Researcher: The target is a glycoside hydrolase family 104 protein from Pseudomonadota: MIEKLRAALADTNVRAFLHVIRAGEGTADDDGYRRQFGGELFTDFSRHPNRAITKTLGDKQLTSTAAGAYQFLGRTWSECQAALNLPDFSPASQDLAAVFLIARRKGLRACHSRPS

The starting binder is a nanobody: QVQLVESGGGLVQTGGSLRLSCAASGRTYILGSMGWFRQAPGKEREFVSSISLIDGDTFYANSVKGRFTISRDNAKNTVYLQMNSLKAEDTAVYYCAARSGWSARAFEPEDYAYWGQGTQVTVSS

Where does it sit?

Modeller: Numbering each chain sequentially, CDR3 places W102 among target I21, Y70, F72, A98, L101 and I102, a largely hydrophobic pocket. CDR1 and CDR2 flank target R105, while framework, CDR2 and CDR3 residues cover target K60 and L62. All structures and binding effects here are predictions, not experimental findings.

Researcher: In the first round, does G26E/R99L cost us anything in binding?

Modeller: Yes, predicted binding falls sharply, and no reliable pose emerges. Binder G26 has no steady contact, but R99 hydrogen-bonds to the target's G24 backbone, which leucine's side chain cannot do. That may matter, though the edits aren't separated. The starting design stays the parent.

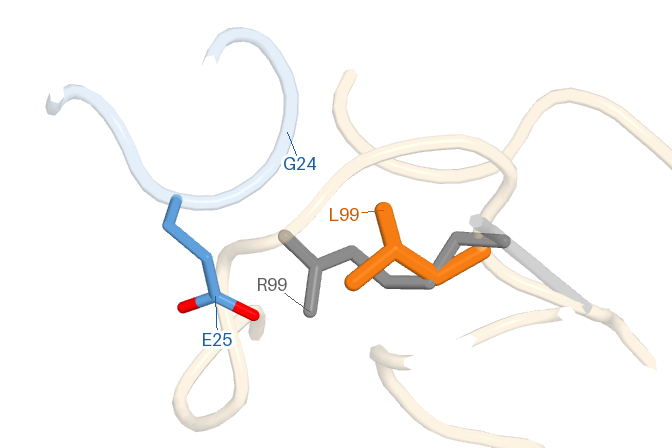
R99L near target G24 and E25, with the variant laid onto the earlier pose, the old side chain gray, the new one orange and target residues blue. Here and below, any dashes link polar atoms that lie close in one sampled model; the text counts only contacts that most of the models share.

Researcher: How would binding shift with W102F/R105I?

Modeller: It would probably strengthen greatly. In CDR3, F102 keeps tryptophan's pocket contacts except target F72, along with the backbone hydrogen bond to E25. I105 still touches target F37 and L62 but gives up S64, and binder F107 loses L57. The smaller ring may fit better, or isoleucine may suit that nonpolar patch better than charged arginine; neither edit can take sole credit. This becomes the parent.

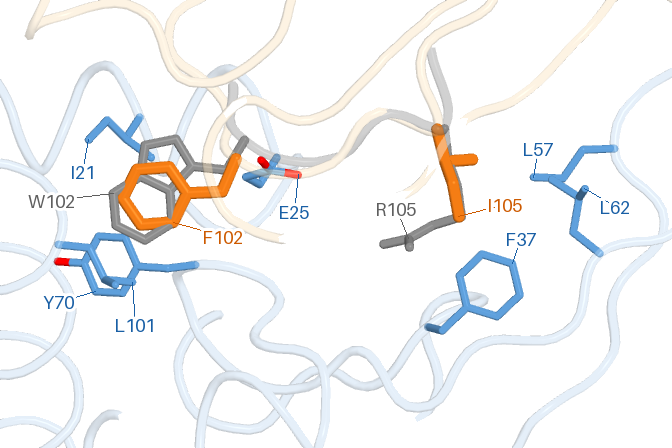
W102F/R105I with target I21, E25, F37, L57, L62, Y70 and L101.

Researcher: Is binding gained or reduced with G101A?

Modeller: Greatly reduced in the prediction, with no dependable placement. In CDR3, glycine only grazes target I21 and E25. Alanine adds a methyl and restricts the backbone, but the contacts don't explain the loss. The parent stays.

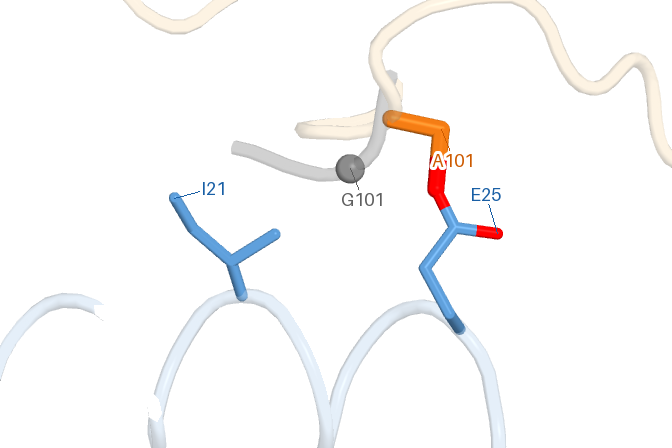
G101A beside target I21 and E25.

Researcher: What happens to binding in the I54N variant?

Modeller: It likely drops steeply. In CDR2, isoleucine lies against target L101 and R105; asparagine keeps only L101. Binder D55 loses its backbone hydrogen bond to R75, although S100 picks up I21. A polar amide probably suits leucine and arginine's aliphatic stem poorly. We keep I54.

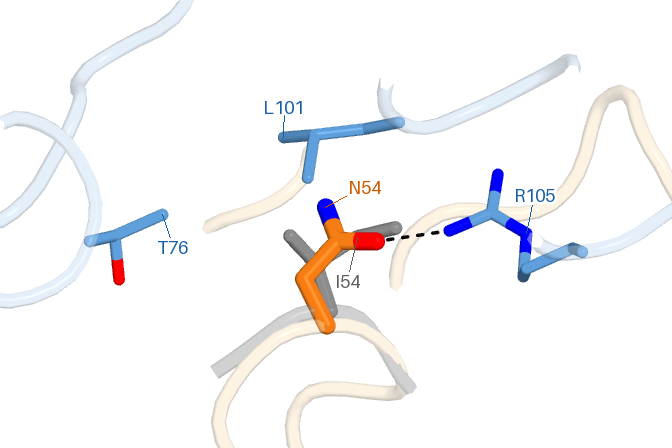
I54N with target T76, L101 and R105.

Researcher: Does D57Q/R99H cost us anything?

Modeller: Yes, a great deal of predicted binding. Binder D57, in CDR2, forms a salt bridge with target R75, whereas neutral glutamine just rests on L73. H99 loses arginine's hydrogen bond to target G24 and its salt bridge with E25. Binder F102 gains F72, but the lost charge pairs plausibly outweigh that. Neither edit is isolated or kept.

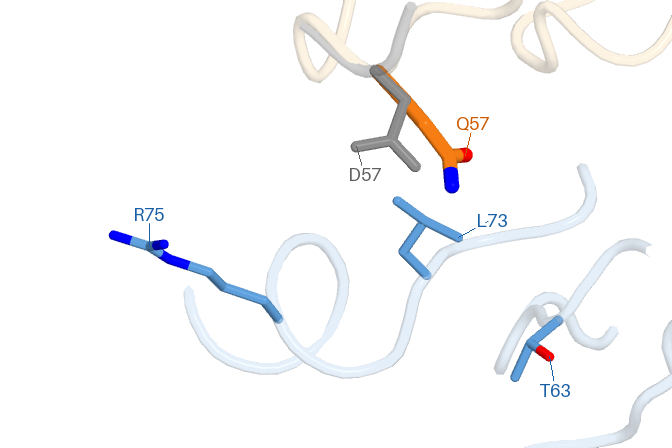
D57Q with target T63, L73 and R75.

Researcher: How would binding shift if the binder took on L53M?

Modeller: It would probably strengthen. Both side chains at this CDR2 position lean on target R105, and with methionine, framework N77 gains a hydrogen bond to that arginine. The flexible, unbranched chain may let R105 settle more favorably. This is the new parent.

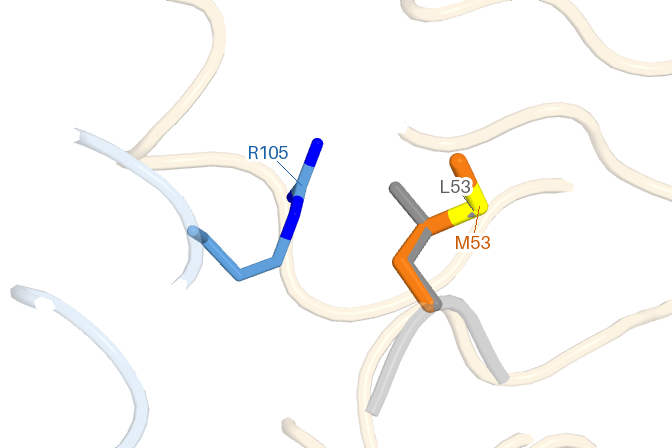
L53M beside target R105.

Researcher: On this parent, is binding gained or reduced with G101A?

Modeller: Gained, according to the model. Where glycine skims target I21 and E25, alanine now nestles against G24 and E25, perhaps filling a small gap along that helix. Only L53M distinguishes this background from the earlier attempt, and the contacts don't explain the reversal. A101 is carried forward.

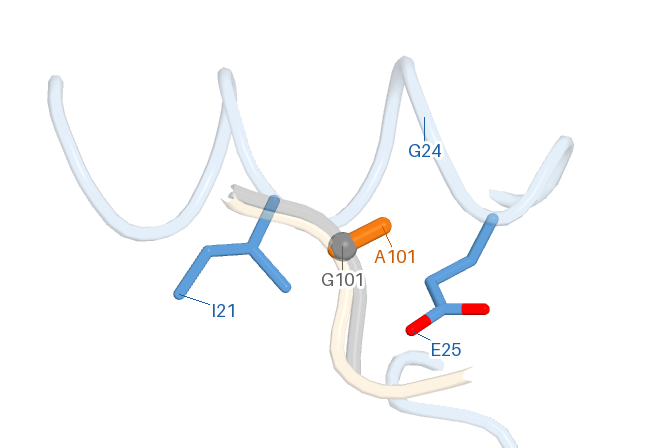
G101A with target I21, G24 and E25.

Researcher: What happens to binding with F102V?

Modeller: It likely goes down sharply, and the binder can't be placed with confidence. Phenylalanine spans target I21, Y70, A98, L101 and I102; valine is presumably too short to fill that pocket. F102 stays.

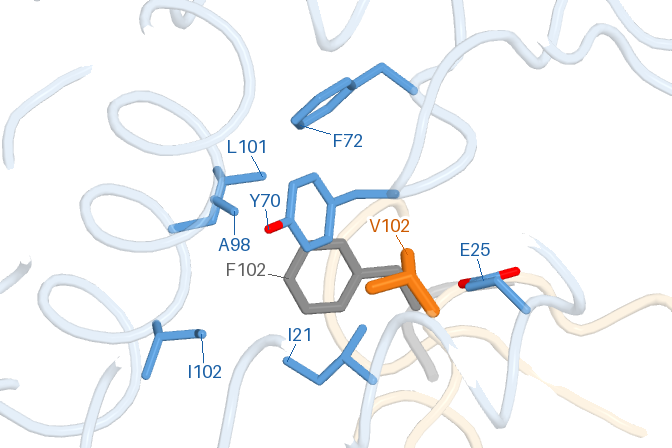
F102V among target I21, E25, Y70, F72, A98, L101 and I102.

Researcher: Does Y29F cost us anything?

Modeller: No, predicted binding roughly holds. In CDR1, tyrosine touches target R105 and K106, and phenylalanine only K106. The hydroxyl seems to add little. Without a gain, the parent stands.

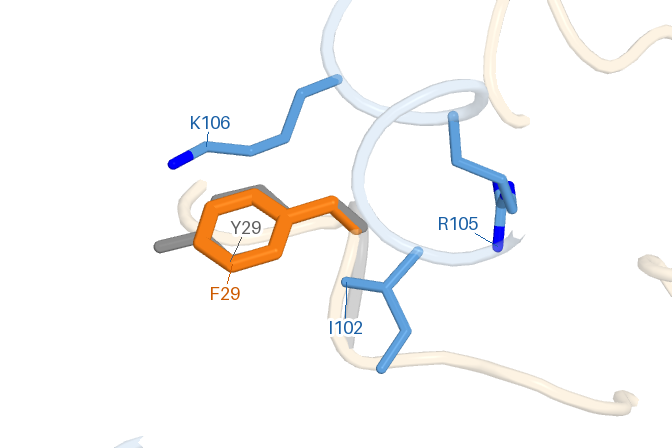
Y29F near target I102, R105 and K106.

Researcher: How would binding shift with F102L?

Modeller: It would likely weaken greatly, again without a trustworthy pose. Leucine is hydrophobic and longer than valine, but lacks a flat ring to set against target Y70 and its aliphatic neighbors. Hydrophobicity alone appears insufficient, so we keep F102.

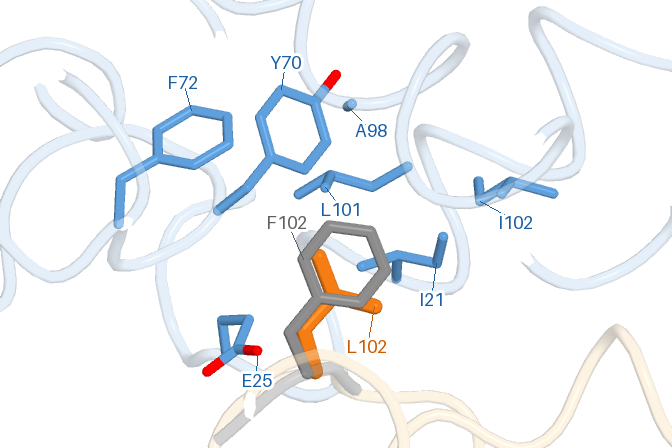
F102L among target I21, E25, Y70, F72, A98, L101 and I102.

Researcher: Is binding gained or reduced with F59L?

Modeller: Heavily reduced, the model says. Either residue at this CDR2 position contacts target L62, and binder F107 regains L57, but D57 loses its salt bridge with R75. The ring may help position the neighboring loop. F59 is retained.

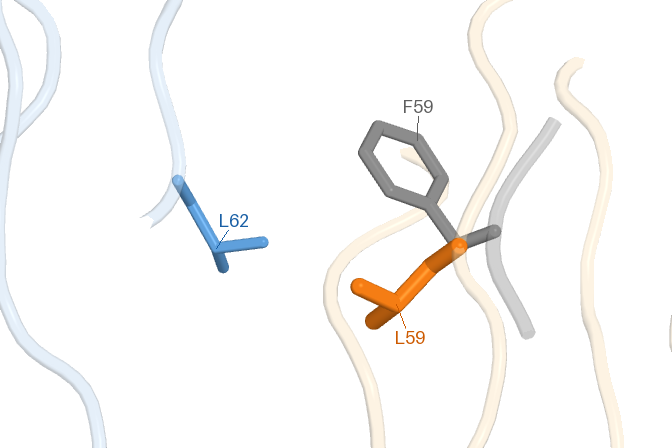
F59L against target L62.

Researcher: What happens in the I54W variant?

Modeller: Binding likely falls a long way. Tryptophan keeps target L101 but trades R105 for I102. Binder T28 loses its backbone hydrogen bond to R105, and framework N62 its hydrogen bonds to target D59. The bulk may nudge the binder out of position. Since asparagine also loses R105, isoleucine's size and nonpolar character both seem to matter. It stays.

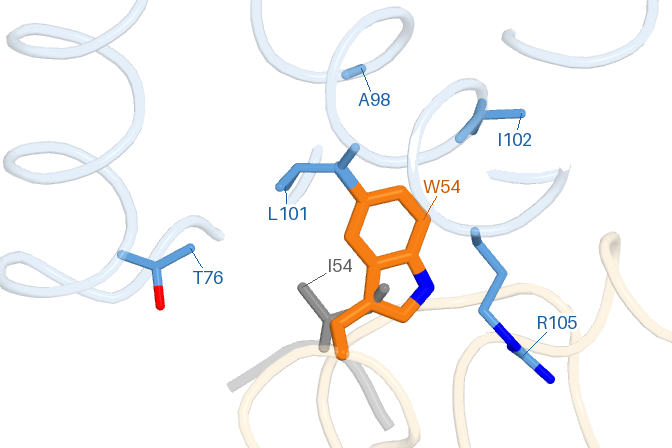
I54W with target T76, A98, L101, I102 and R105.

Researcher: Does M53Q cost us anything?

Modeller: No, modelled binding is about the same. Glutamine, also unbranched, still lies along target R105, though binder N77 loses its hydrogen bond there. That bond alone therefore seems unlikely to explain methionine's advantage over leucine; side-chain shape may count more. We keep M53.

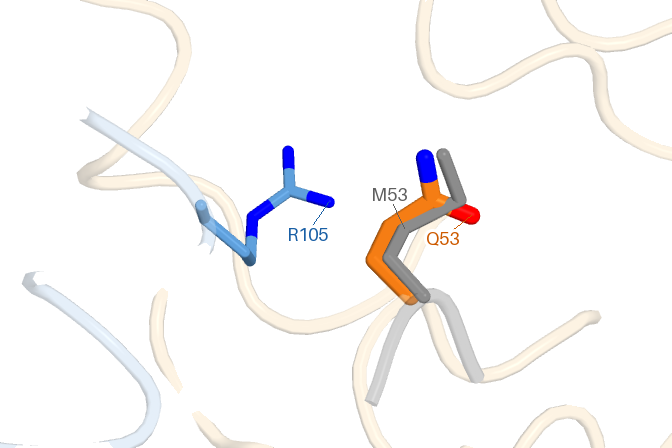
M53Q beside target R105.

Researcher: How would binding shift with L31M?

Modeller: It would probably not shift much. This CDR1 residue hydrogen-bonds to target R105 through its backbone, which methionine does too. The parent is unchanged.

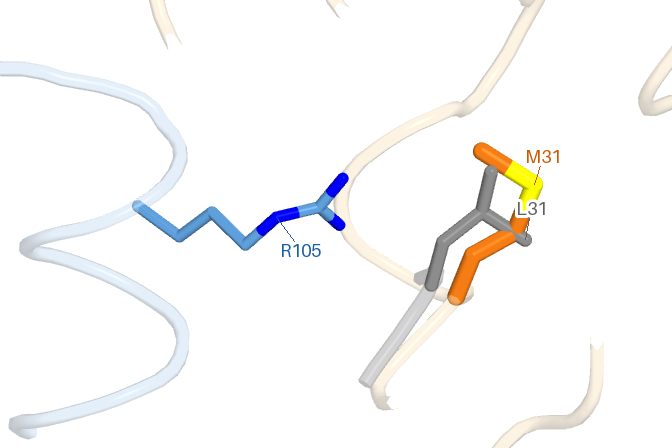
L31M near target R105.

Researcher: Is binding gained or reduced with I105F?

Modeller: Neither; the prediction is roughly level. In CDR3, phenylalanine keeps isoleucine's contacts with target F37 and L62 and reaches L57 as well. The patch seems to accept either hydrophobe without rewarding extra size. I105 stays.

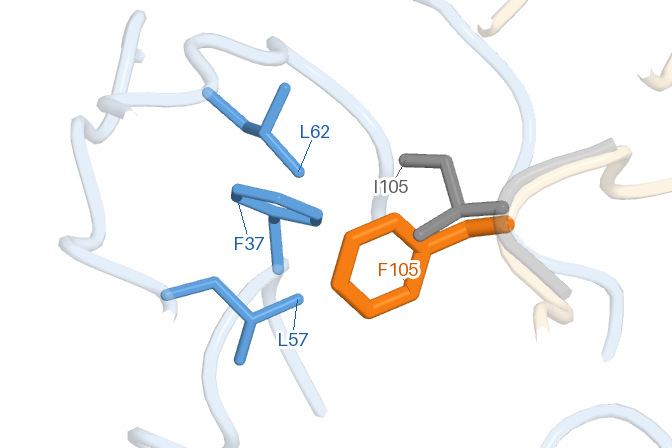
I105F with target F37, L57 and L62.

Researcher: What happens with I30F/R99K?

Modeller: Binding likely goes down a lot, and the pose moves. In CDR1, F30 adds target I21 and I102 to isoleucine's contact with F17. K99 keeps the positive charge but loses the hydrogen bond to target G24 and has no steady partner. Crowding by the ring or loss of arginine's guanidinium could be responsible. Neither edit is kept.

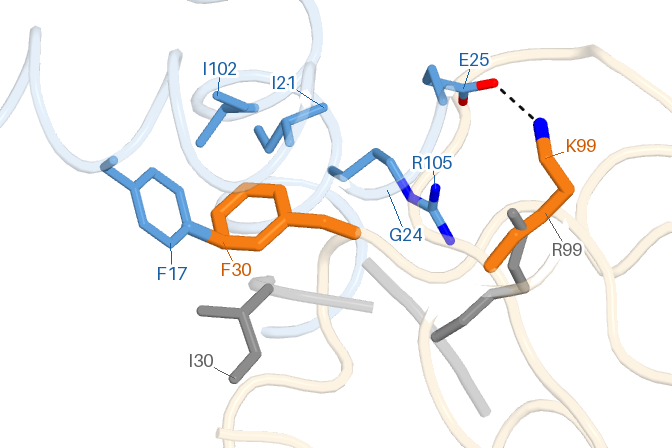
I30F/R99K with target F17, I21, G24, E25, I102 and R105.

Researcher: Does F102K cost us anything?

Modeller: Yes, predicted binding drops severely, leaving no credible pose. Lysine removes the ring, as valine and leucine do, and would also bring a charge into the target's hydrophobic pocket. The parent stays.

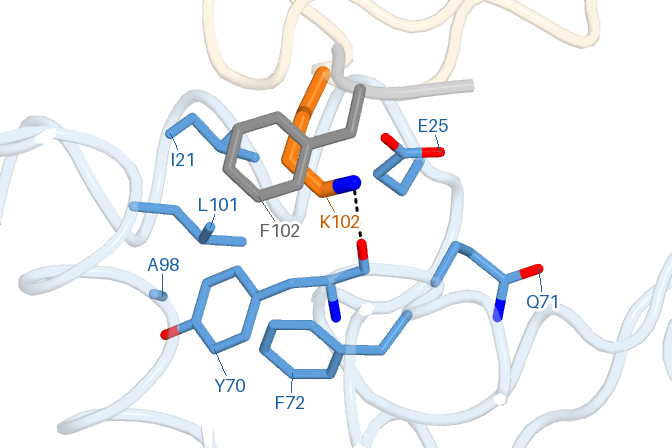
F102K among target I21, E25, Y70, Q71, F72, A98 and L101.

Researcher: Which design is best overall?

Modeller: The one carrying L53M/G101A/W102F/R105I. Its predicted binding is far better than the start's, and its modelled interface is confident: QVQLVESGGGLVQTGGSLRLSCAASGRTYILGSMGWFRQAPGKEREFVSSISMIDGDTFYANSVKGRFTISRDNAKNTVYLQMNSLKAEDTAVYYCAARSAFSAIAFEPEDYAYWGQGTQVTVSS

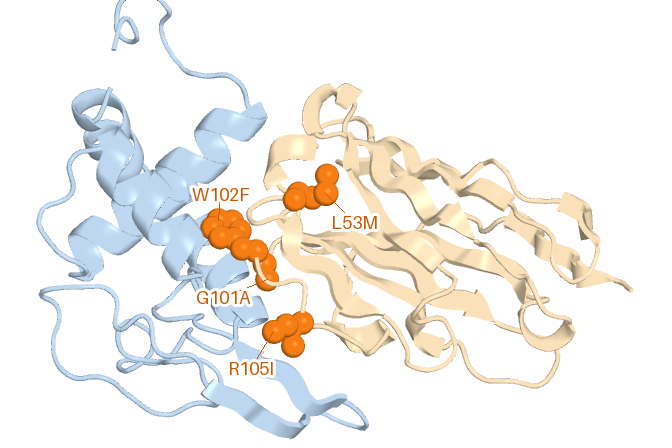
The whole final complex, with the target pale blue, the binder pale orange and side chains that differ from the start as orange spheres.

Researcher: What does this target want from a binder?

Modeller: The predictions favor an aromatic ring at binder position 102, filling the pocket around target I21, Y70 and L101, with neighboring backbone bonded to E25. Beside it, alanine at 101 helps in the M53 background but hurts badly with L53. Isoleucine or phenylalanine at binder 105 suits target F37 and L62, and F59 appears to need its ring.

Around target R105, they favor I54, an unbranched methionine or glutamine at 53, and backbone hydrogen bonds from CDR1; conservative swaps at 29 and 31 matter little. Binder D57, paired with target R75, and R99, reaching G24, look worth keeping, although both are only changed alongside other edits.

They argue against aliphatic or charged residues at 102, polar or bulky ones at 54, and assuming that added contacts mean stronger predicted binding.